Side-chain replacements in a minibinder for a cupin-domain protein

A loop tyrosine stands out among the aliphatic and acidic strand residues of this site. The target is a quercetin 2,3-dioxygenase C-terminal cupin domain-containing protein from Solirubrobacterales, and the binder has 75 residues. All structures and binding outcomes here are computer predictions, not measurements.

Target sequence: MRTGEQLVDGRTGVQVVVLADAHDTGGAYGLLEVALPGGTCRSVGGRPAPLRLELEILHGHLLVDGDPLRAGDQVALAGDALARWTVEAGRGVLLLVEIRPGGHLRAAVQMLLDGD

Starting binder: MYEYYKDPNGGIWFYDGYSWLYLPKDPNGIAQKWLLDEIPEGVEVIEISEEEYQEILLELLKQRFKQYEERRRKR

Structure prediction before any mutation:
Amino acid sequence: MRTGEQLVDGRTGVQVVVLADAHDTGGAYGLLEVALPGGTCRSVGGRPAPLRLELEILHGHLLVDGDPLRAGDQVALAGDALARWTVEAGRGVLLLVEIRPGGHLRAAVQMLLDGD
Amino acid sequence: MYEYYKDPNGGIWFYDGYSWLYLPKDPNGIAQKWLLDEIPEGVEVIEISEEEYQEILLELLKQRFKQYEERRRKR
């Protein structure tokens, strides 16, 4: 995954933009801007790798296992923990996702696009 | 096929054959996804090449990343 790469999953409508890759951060993390369409309801995570995500909500409301997150909220998730992400119908969510370490950026993008 | 545009405010538009992505010039502006066949009515755009799109995109992304790094240091 390289900075500037844009991916859209035509089945789910999920969109990912790579803001920074490992080269930009010295390997420490990668950074994604992720758009989830309204009505999204899917499981994310459950990977066996030591992949960590830190989410920051930029716009909209995201429910993670029923817990509401709004603009300005941040949450950390382990990649091996399965969580249910829900977006209200009619309103999309935009978030930043920091992936640690930066070498796991591709795996994180696949996890975000492949959801159940 | 992919189509690329810019607008008078310095923002850029990308069409992937299914939906539109808008990235505003303002680094605090929110990227948006449109599930539409065309750019919304009233938006003035100029088609640009993939090369010009990528040049503008990388410049805008650098600014967004620098702002993120500043917030990250404050955490």

Each design is built on, and compared with, the best design so far. Residues belong to the binder unless assigned to the target.

1. L21→V alters a strand residue lying against target Q6 and Q15, while R71→E and R72→V remove helix arginines paired with target E56 and E98. With these replacements, the target is predicted to find a looser partner. No reliable pose emerges. Losing both salt bridges and placing a carboxylate near acidic residues may be responsible.

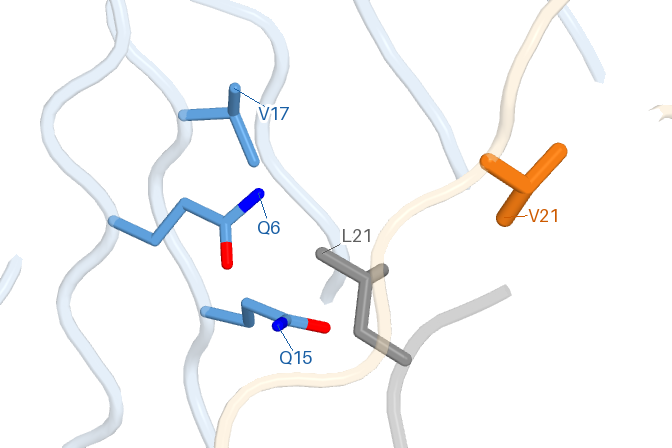
L21→V, overlaid on the earlier pose, by target Q6, Q15 and V17, with old side chains gray, new ones orange and target residues blue. Each close-up shows one of several predicted models, with close polar atoms joined by dashes; some don't hold up in repeat predictions, and the text doesn't count them.

2. Q54→T changes a helix residue grazing target G4, and R71→Y replaces the partner of target E56. Predicted affinity turns out lower. The pose is uncertain, but tyrosine, like glutamate, cannot supply the positive charge that suits target E56.

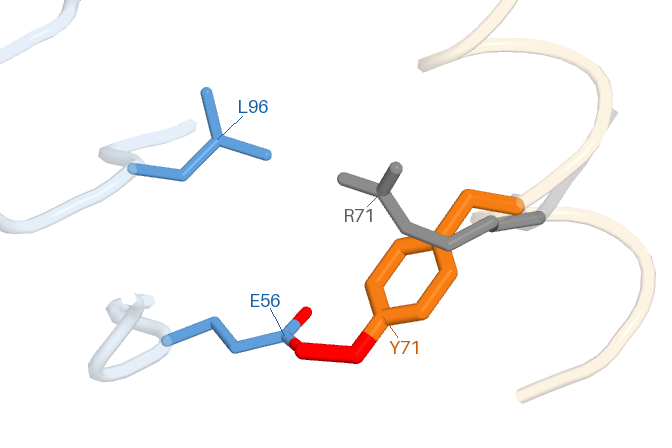
R71→Y with target E56 and L96.

3. L23→T, on a strand, and L58→V, on the helix, replace leucines that brush target E33 and target T3 and G4, respectively. Predicted binding holds. T23 grazes target Q6 and V58 has no lasting contact, suggesting that neither leucine contributes much. The replacements are not kept.

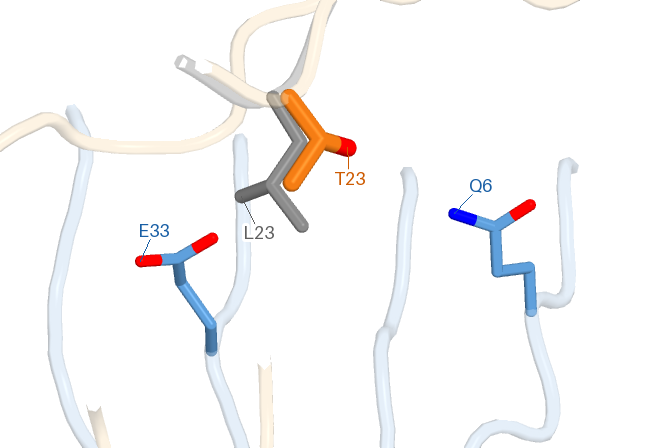
L23→T with target Q6 and E33.

4. D16→Y changes a loop contact with target V8. Y68→R and R72→Y change helix residues that touch target Y29 and E98, with Y68 also covering target L31 and L96. The set yields a looser predicted binder. Its placement is unresolved; arginine probably suits the leucine surface poorly, and Y72 cannot form a salt bridge.

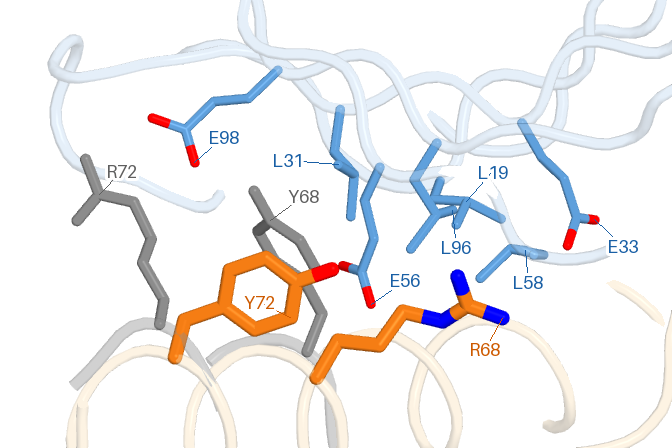
Y68→R and R72→Y, overlaid on the earlier pose, near target L31, L96 and E98.

5. S19→N changes a strand residue grazing target V8, and L61→A shortens a helix residue resting on target V17 and L19. The target is predicted to find this a much tighter partner, and both replacements are carried forward. N19 makes no stable contact, while A61 still meets target L19. The binder shifts, bringing W34 onto target L94 and L35 onto target P37. The smaller side chain may let the helix settle differently, though its effect is not isolated.

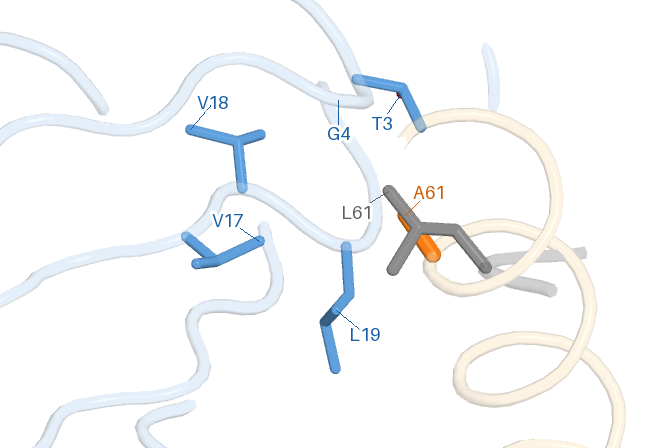
L61→A with target V17 and L19.

6. F14→L and L35→P alter strand contacts with target V8 and P37, and A61→L restores the leucine over target L19. Computed affinity turns out far lower. L14 only grazes target Q6, P35 loses contact, and the pose moves, taking W34 off target L94. Added bulk at 61 and a proline ill suited to a strand are both plausible causes.

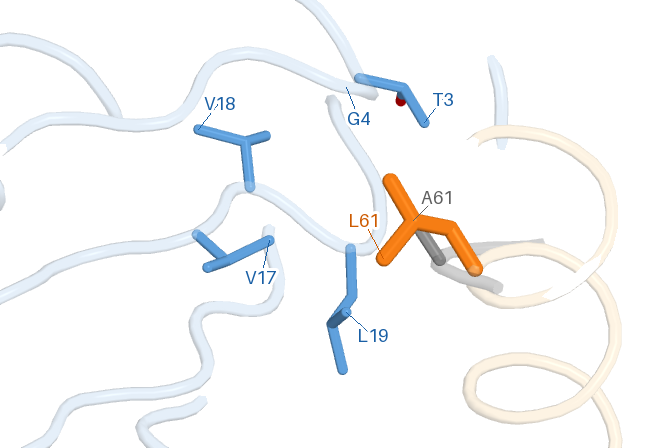
A61→L with target G4, V17 and L19.

7. K33→Q changes a loop residue now clear of the target. On the helix, Y53→R replaces a hydrogen-bond partner of target Q6, and R64→M replaces the partner of target E33. Predicted binding worsens sharply. R53 keeps the hydrogen bond, but M64 touches target L19 and E33 without a salt bridge. That loss may drive the accompanying shift, which breaks contacts of W34 and L35.

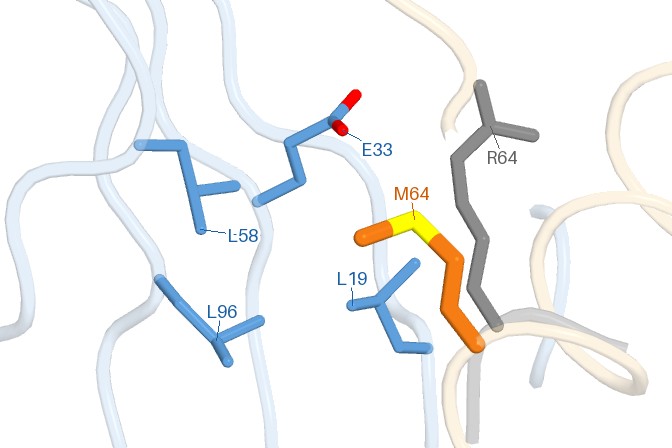
R64→M with target L19 and E33.

8. W34→E removes a ring spread over target A35, H59 and G92 to L94, while Y68→W enlarges the ring on target Y29, L31 and L96. The pair yields a much looser predicted binder. No dependable pose is found. Losing the broad nonpolar contact at 34 could matter, but the two effects cannot be separated.

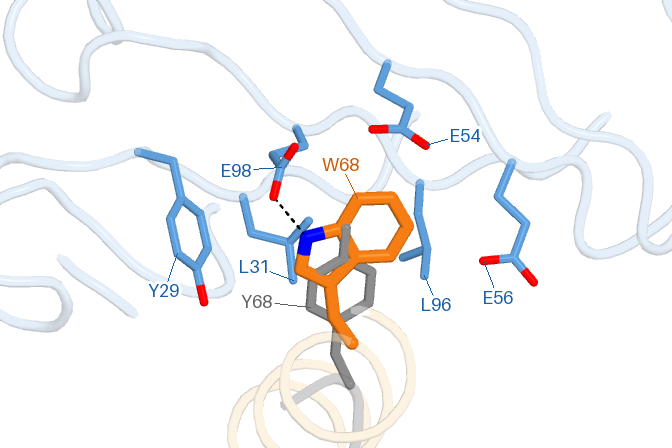
Y68→W with target Y29, L31, L96 and E98.

9. L57→V, A61→L and F65→L alter successive helix turns, which touch target G4 and Q6, target L19, and target A20, D24, T25 and Y29, respectively. The target is expected to find this a far looser partner. The model cannot place it with confidence. Moving bulk from 57 and 65 to 61 presumably spoils the fit of the helix face.

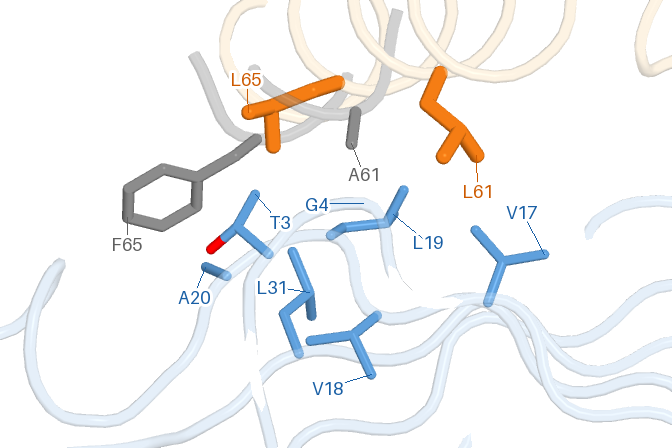
F65→L and A61→L with target V17, L19, A20 and L31.

10. K33→F changes the free loop lysine, and L35→Y replaces the leucine on target P37. Predicted affinity turns out essentially unchanged, and neither is retained. F33 finds no partner, whereas Y35 lies along target A35 to P37 and hydrogen-bonds to the backbone of target G13 and A35. The extra contacts bring no evident gain.

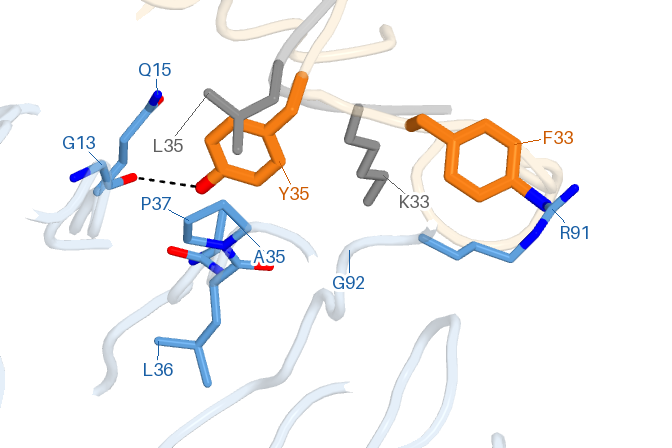
L35→Y and K33→F with target G13, A35, L36 and P37.

11. L35→A trims the contact with target P37, L57→Q puts a polar group by target G4 and Q6, and Y68→V removes the ring that hydrogen-bonds to target E98. Modelled binding worsens greatly. Q57 gains a hydrogen bond to target Q6, but A35 disengages, and V68 retains only target L31 and L96. Lost packing probably outweighs the new bond.

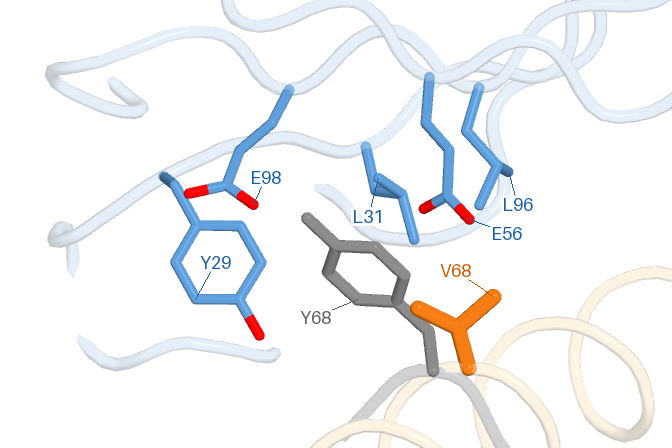
Y68→V with target Y29, L31, L96 and E98.

12. L23→A shortens a residue grazing target V17 and E33, K33→P changes the free lysine, and W34→E removes the ring on target H59 and L94 and nearby residues. Together they yield a tighter predicted binder and are carried forward. A23 is out of contact and E34 nearly so, but P33 settles against target E33 and L94. Y2 also reaches target V8, and L57 target V17. Proline may stiffen the loop and take over some of the tryptophan's packing, which design 8 did not provide for.

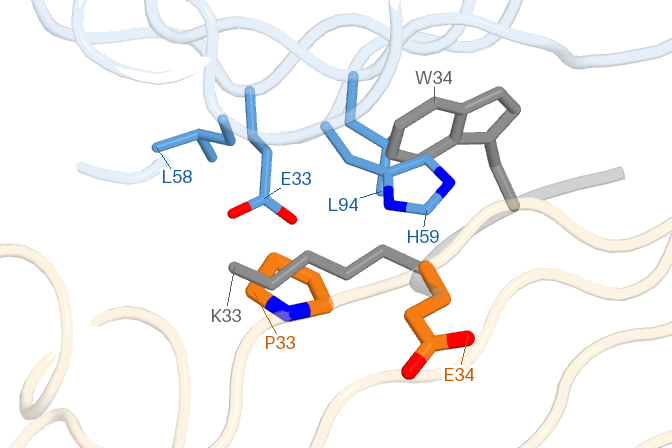
W34→E and K33→P with target E33, H59 and L94, the old binder overlaid on the new pose.

13. F14→L replaces the ring on target V8 and Q15, L35→I alters a contact with target A35, G92 and L94, and A61→I adds bulk over target L19. The target is predicted to find this a much looser partner. L14 merely brushes target Q6, I35 moves to target G13, and I61 adds target G4 and V17. Since Y2, P33 and L57 lose contacts, the larger residue may be propping the helix away.

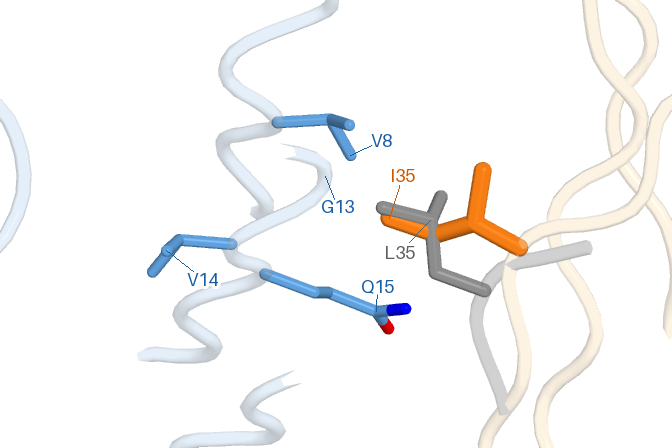
L35→I with target G13 and Q15, the old binder overlaid on the new pose.

14. Y2→E replaces a loop ring on target V8, L57→V shortens the contact with target Q6 and V17, and R64→Q neutralizes the partner of target E33. Computed affinity turns out lower. E2 disengages, V57 touches only target G4, and Q64 substitutes a hydrogen bond for the salt bridge. Each change could contribute.

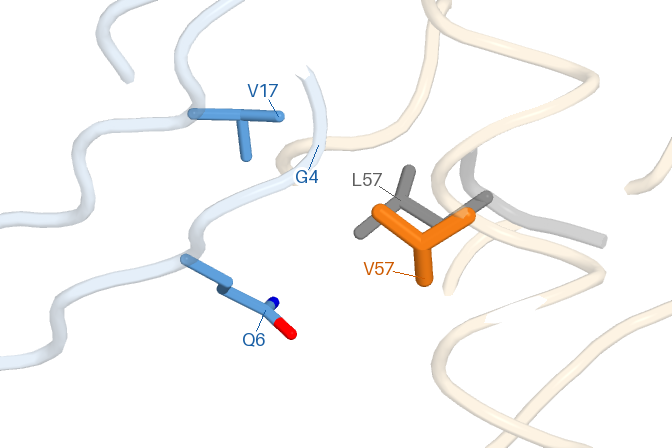
L57→V with target G4, Q6 and V17.

15. K25→Q changes a loop residue without target contacts. Y68→W enlarges the ring on target Y29, L31 and L96, and E69→L removes a hydrogen bond to target Y29. Predicted binding improves, and all three are carried forward. W68 keeps that packing and lies against target E98 instead of hydrogen-bonding to it. Q25 stays free, L69 grazes target Y29, and F65 leaves target D24 and T25. The broader ring is a plausible source of the gain, and evidently does not always bring the loss seen in design 8.

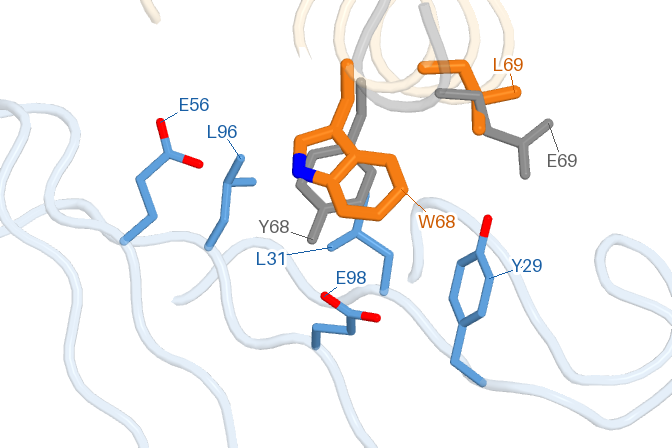
Y68→W and E69→L with target Y29, L31, L96 and E98.

16. I12→V and A31→P change strand and loop residues that make no target contact, while F14→L removes the ring on target V8 and Q15. The set yields a looser predicted binder. V12 and P31 remain free, L14 again only grazes target Q6, and the pose shifts. Leucine seems unable to cover the surface that phenylalanine does.

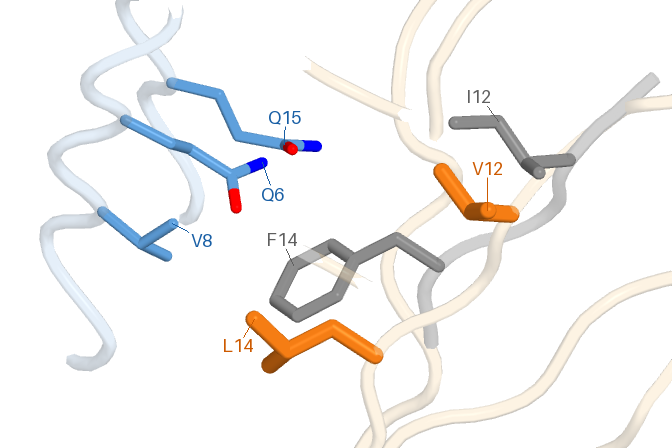
F14→L and I12→V with target Q6, V8 and Q15.

17. Y18→K and A31→P replace two loop residues, neither in steady contact with the target. The target is expected to find this a far looser partner. Both positions stay unengaged, and Q32 gains a hydrogen bond to target H59. The contacts do not explain the decline.

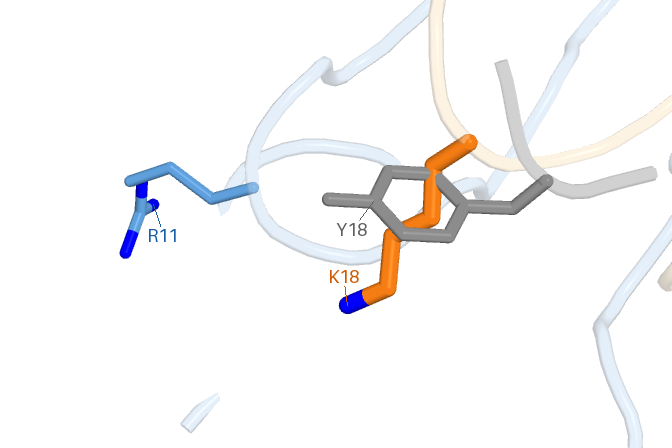
Y18→K with target R11.

18. P33→V replaces the proline on target E33 and L94, E34→D shortens a residue grazing target H59 and L94, and R64→K alters the partner of target E33. Predicted affinity turns out lower. V33 lies on target G92 to L94, D34 hydrogen-bonds to the target G92 backbone, and K64 keeps the salt bridge. However, the pose shifts and F14 and L35 lose contacts, perhaps because the loop is less constrained.

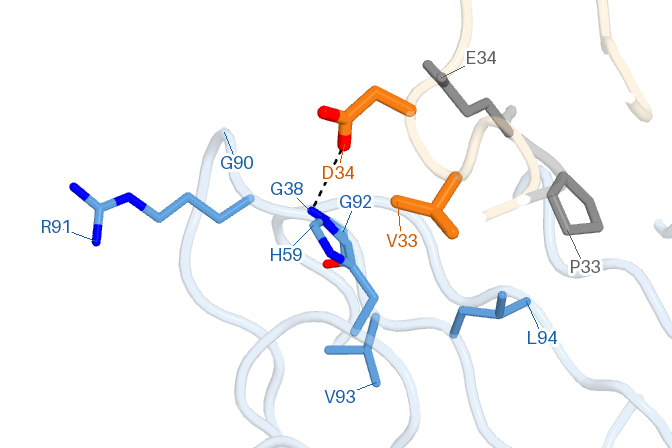
P33→V and E34→D with target G92, V93 and L94, the old binder overlaid on the new pose.

19. W13→A, on a strand, accompanies Y18→K and A31→P; none of the old residues holds a target contact. Modelled binding worsens markedly. The new residues make no contacts either, but the binder shifts and F14 leaves target V8 and Q15. An effect on the binder's own fold is possible.

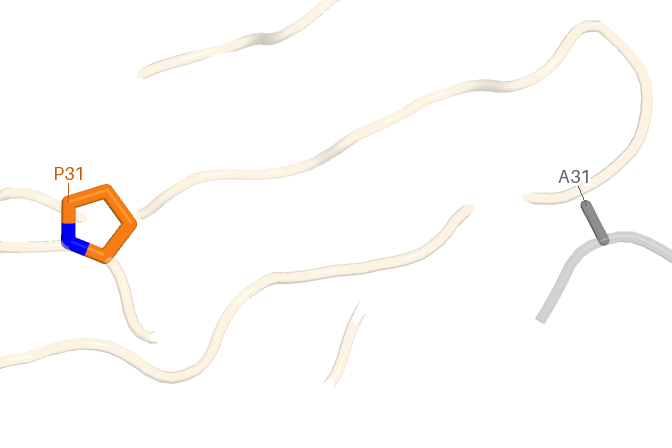
A31→P, with the old binder overlaid on the new pose and no target residue close enough to draw.

Design 15 is the best overall, with a confidently modelled interface and far better predicted binding than the start. It carries S19→N, L23→A, K25→Q, K33→P, W34→E, L61→A, Y68→W and E69→L.

Final binder: MYEYYKDPNGGIWFYDGYNWLYAPQDPNGIAQPELLDEIPEGVEVIEISEEEYQEILLELAKQRFKQWLERRRKR

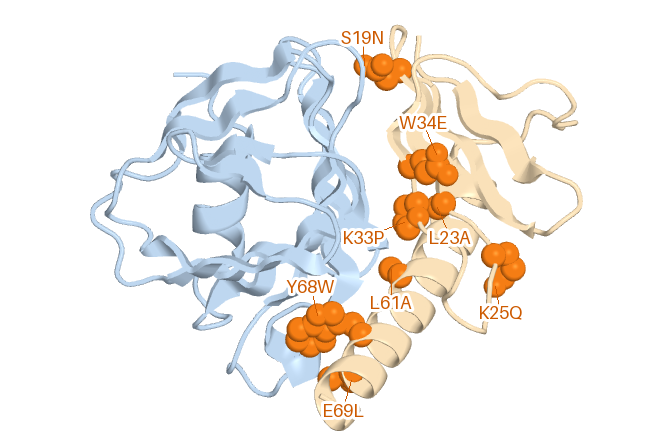
The final complex, with the target pale blue, the binder pale orange and side chains that differ from the start as orange spheres.

Because every design combines replacements, preferences at single positions remain inferences. Along the helix, the predictions favor a large aromatic at 68 over target Y29, L31 and L96, with F65 on target A20 and Y29, and a small residue at 61 against target L19. They also favor L57 on target Q6 and V17, Y53 hydrogen-bonded to target Q6, and arginines at 64 and 72 for target E33 and E98. Away from the helix, they favor aromatics at 2 and 14 around target V8, proline at 33 on target L94, and leucine or tyrosine at 35 along target A35 to P37.

The changes to avoid are those recurring in designs predicted to bind less well: added bulk at 61, smaller side chains at 14 or 57, and loss of the ring at 68 or of the helix arginines. The same holds for lysine at 18 and proline at 31, even though neither steadily touches the target.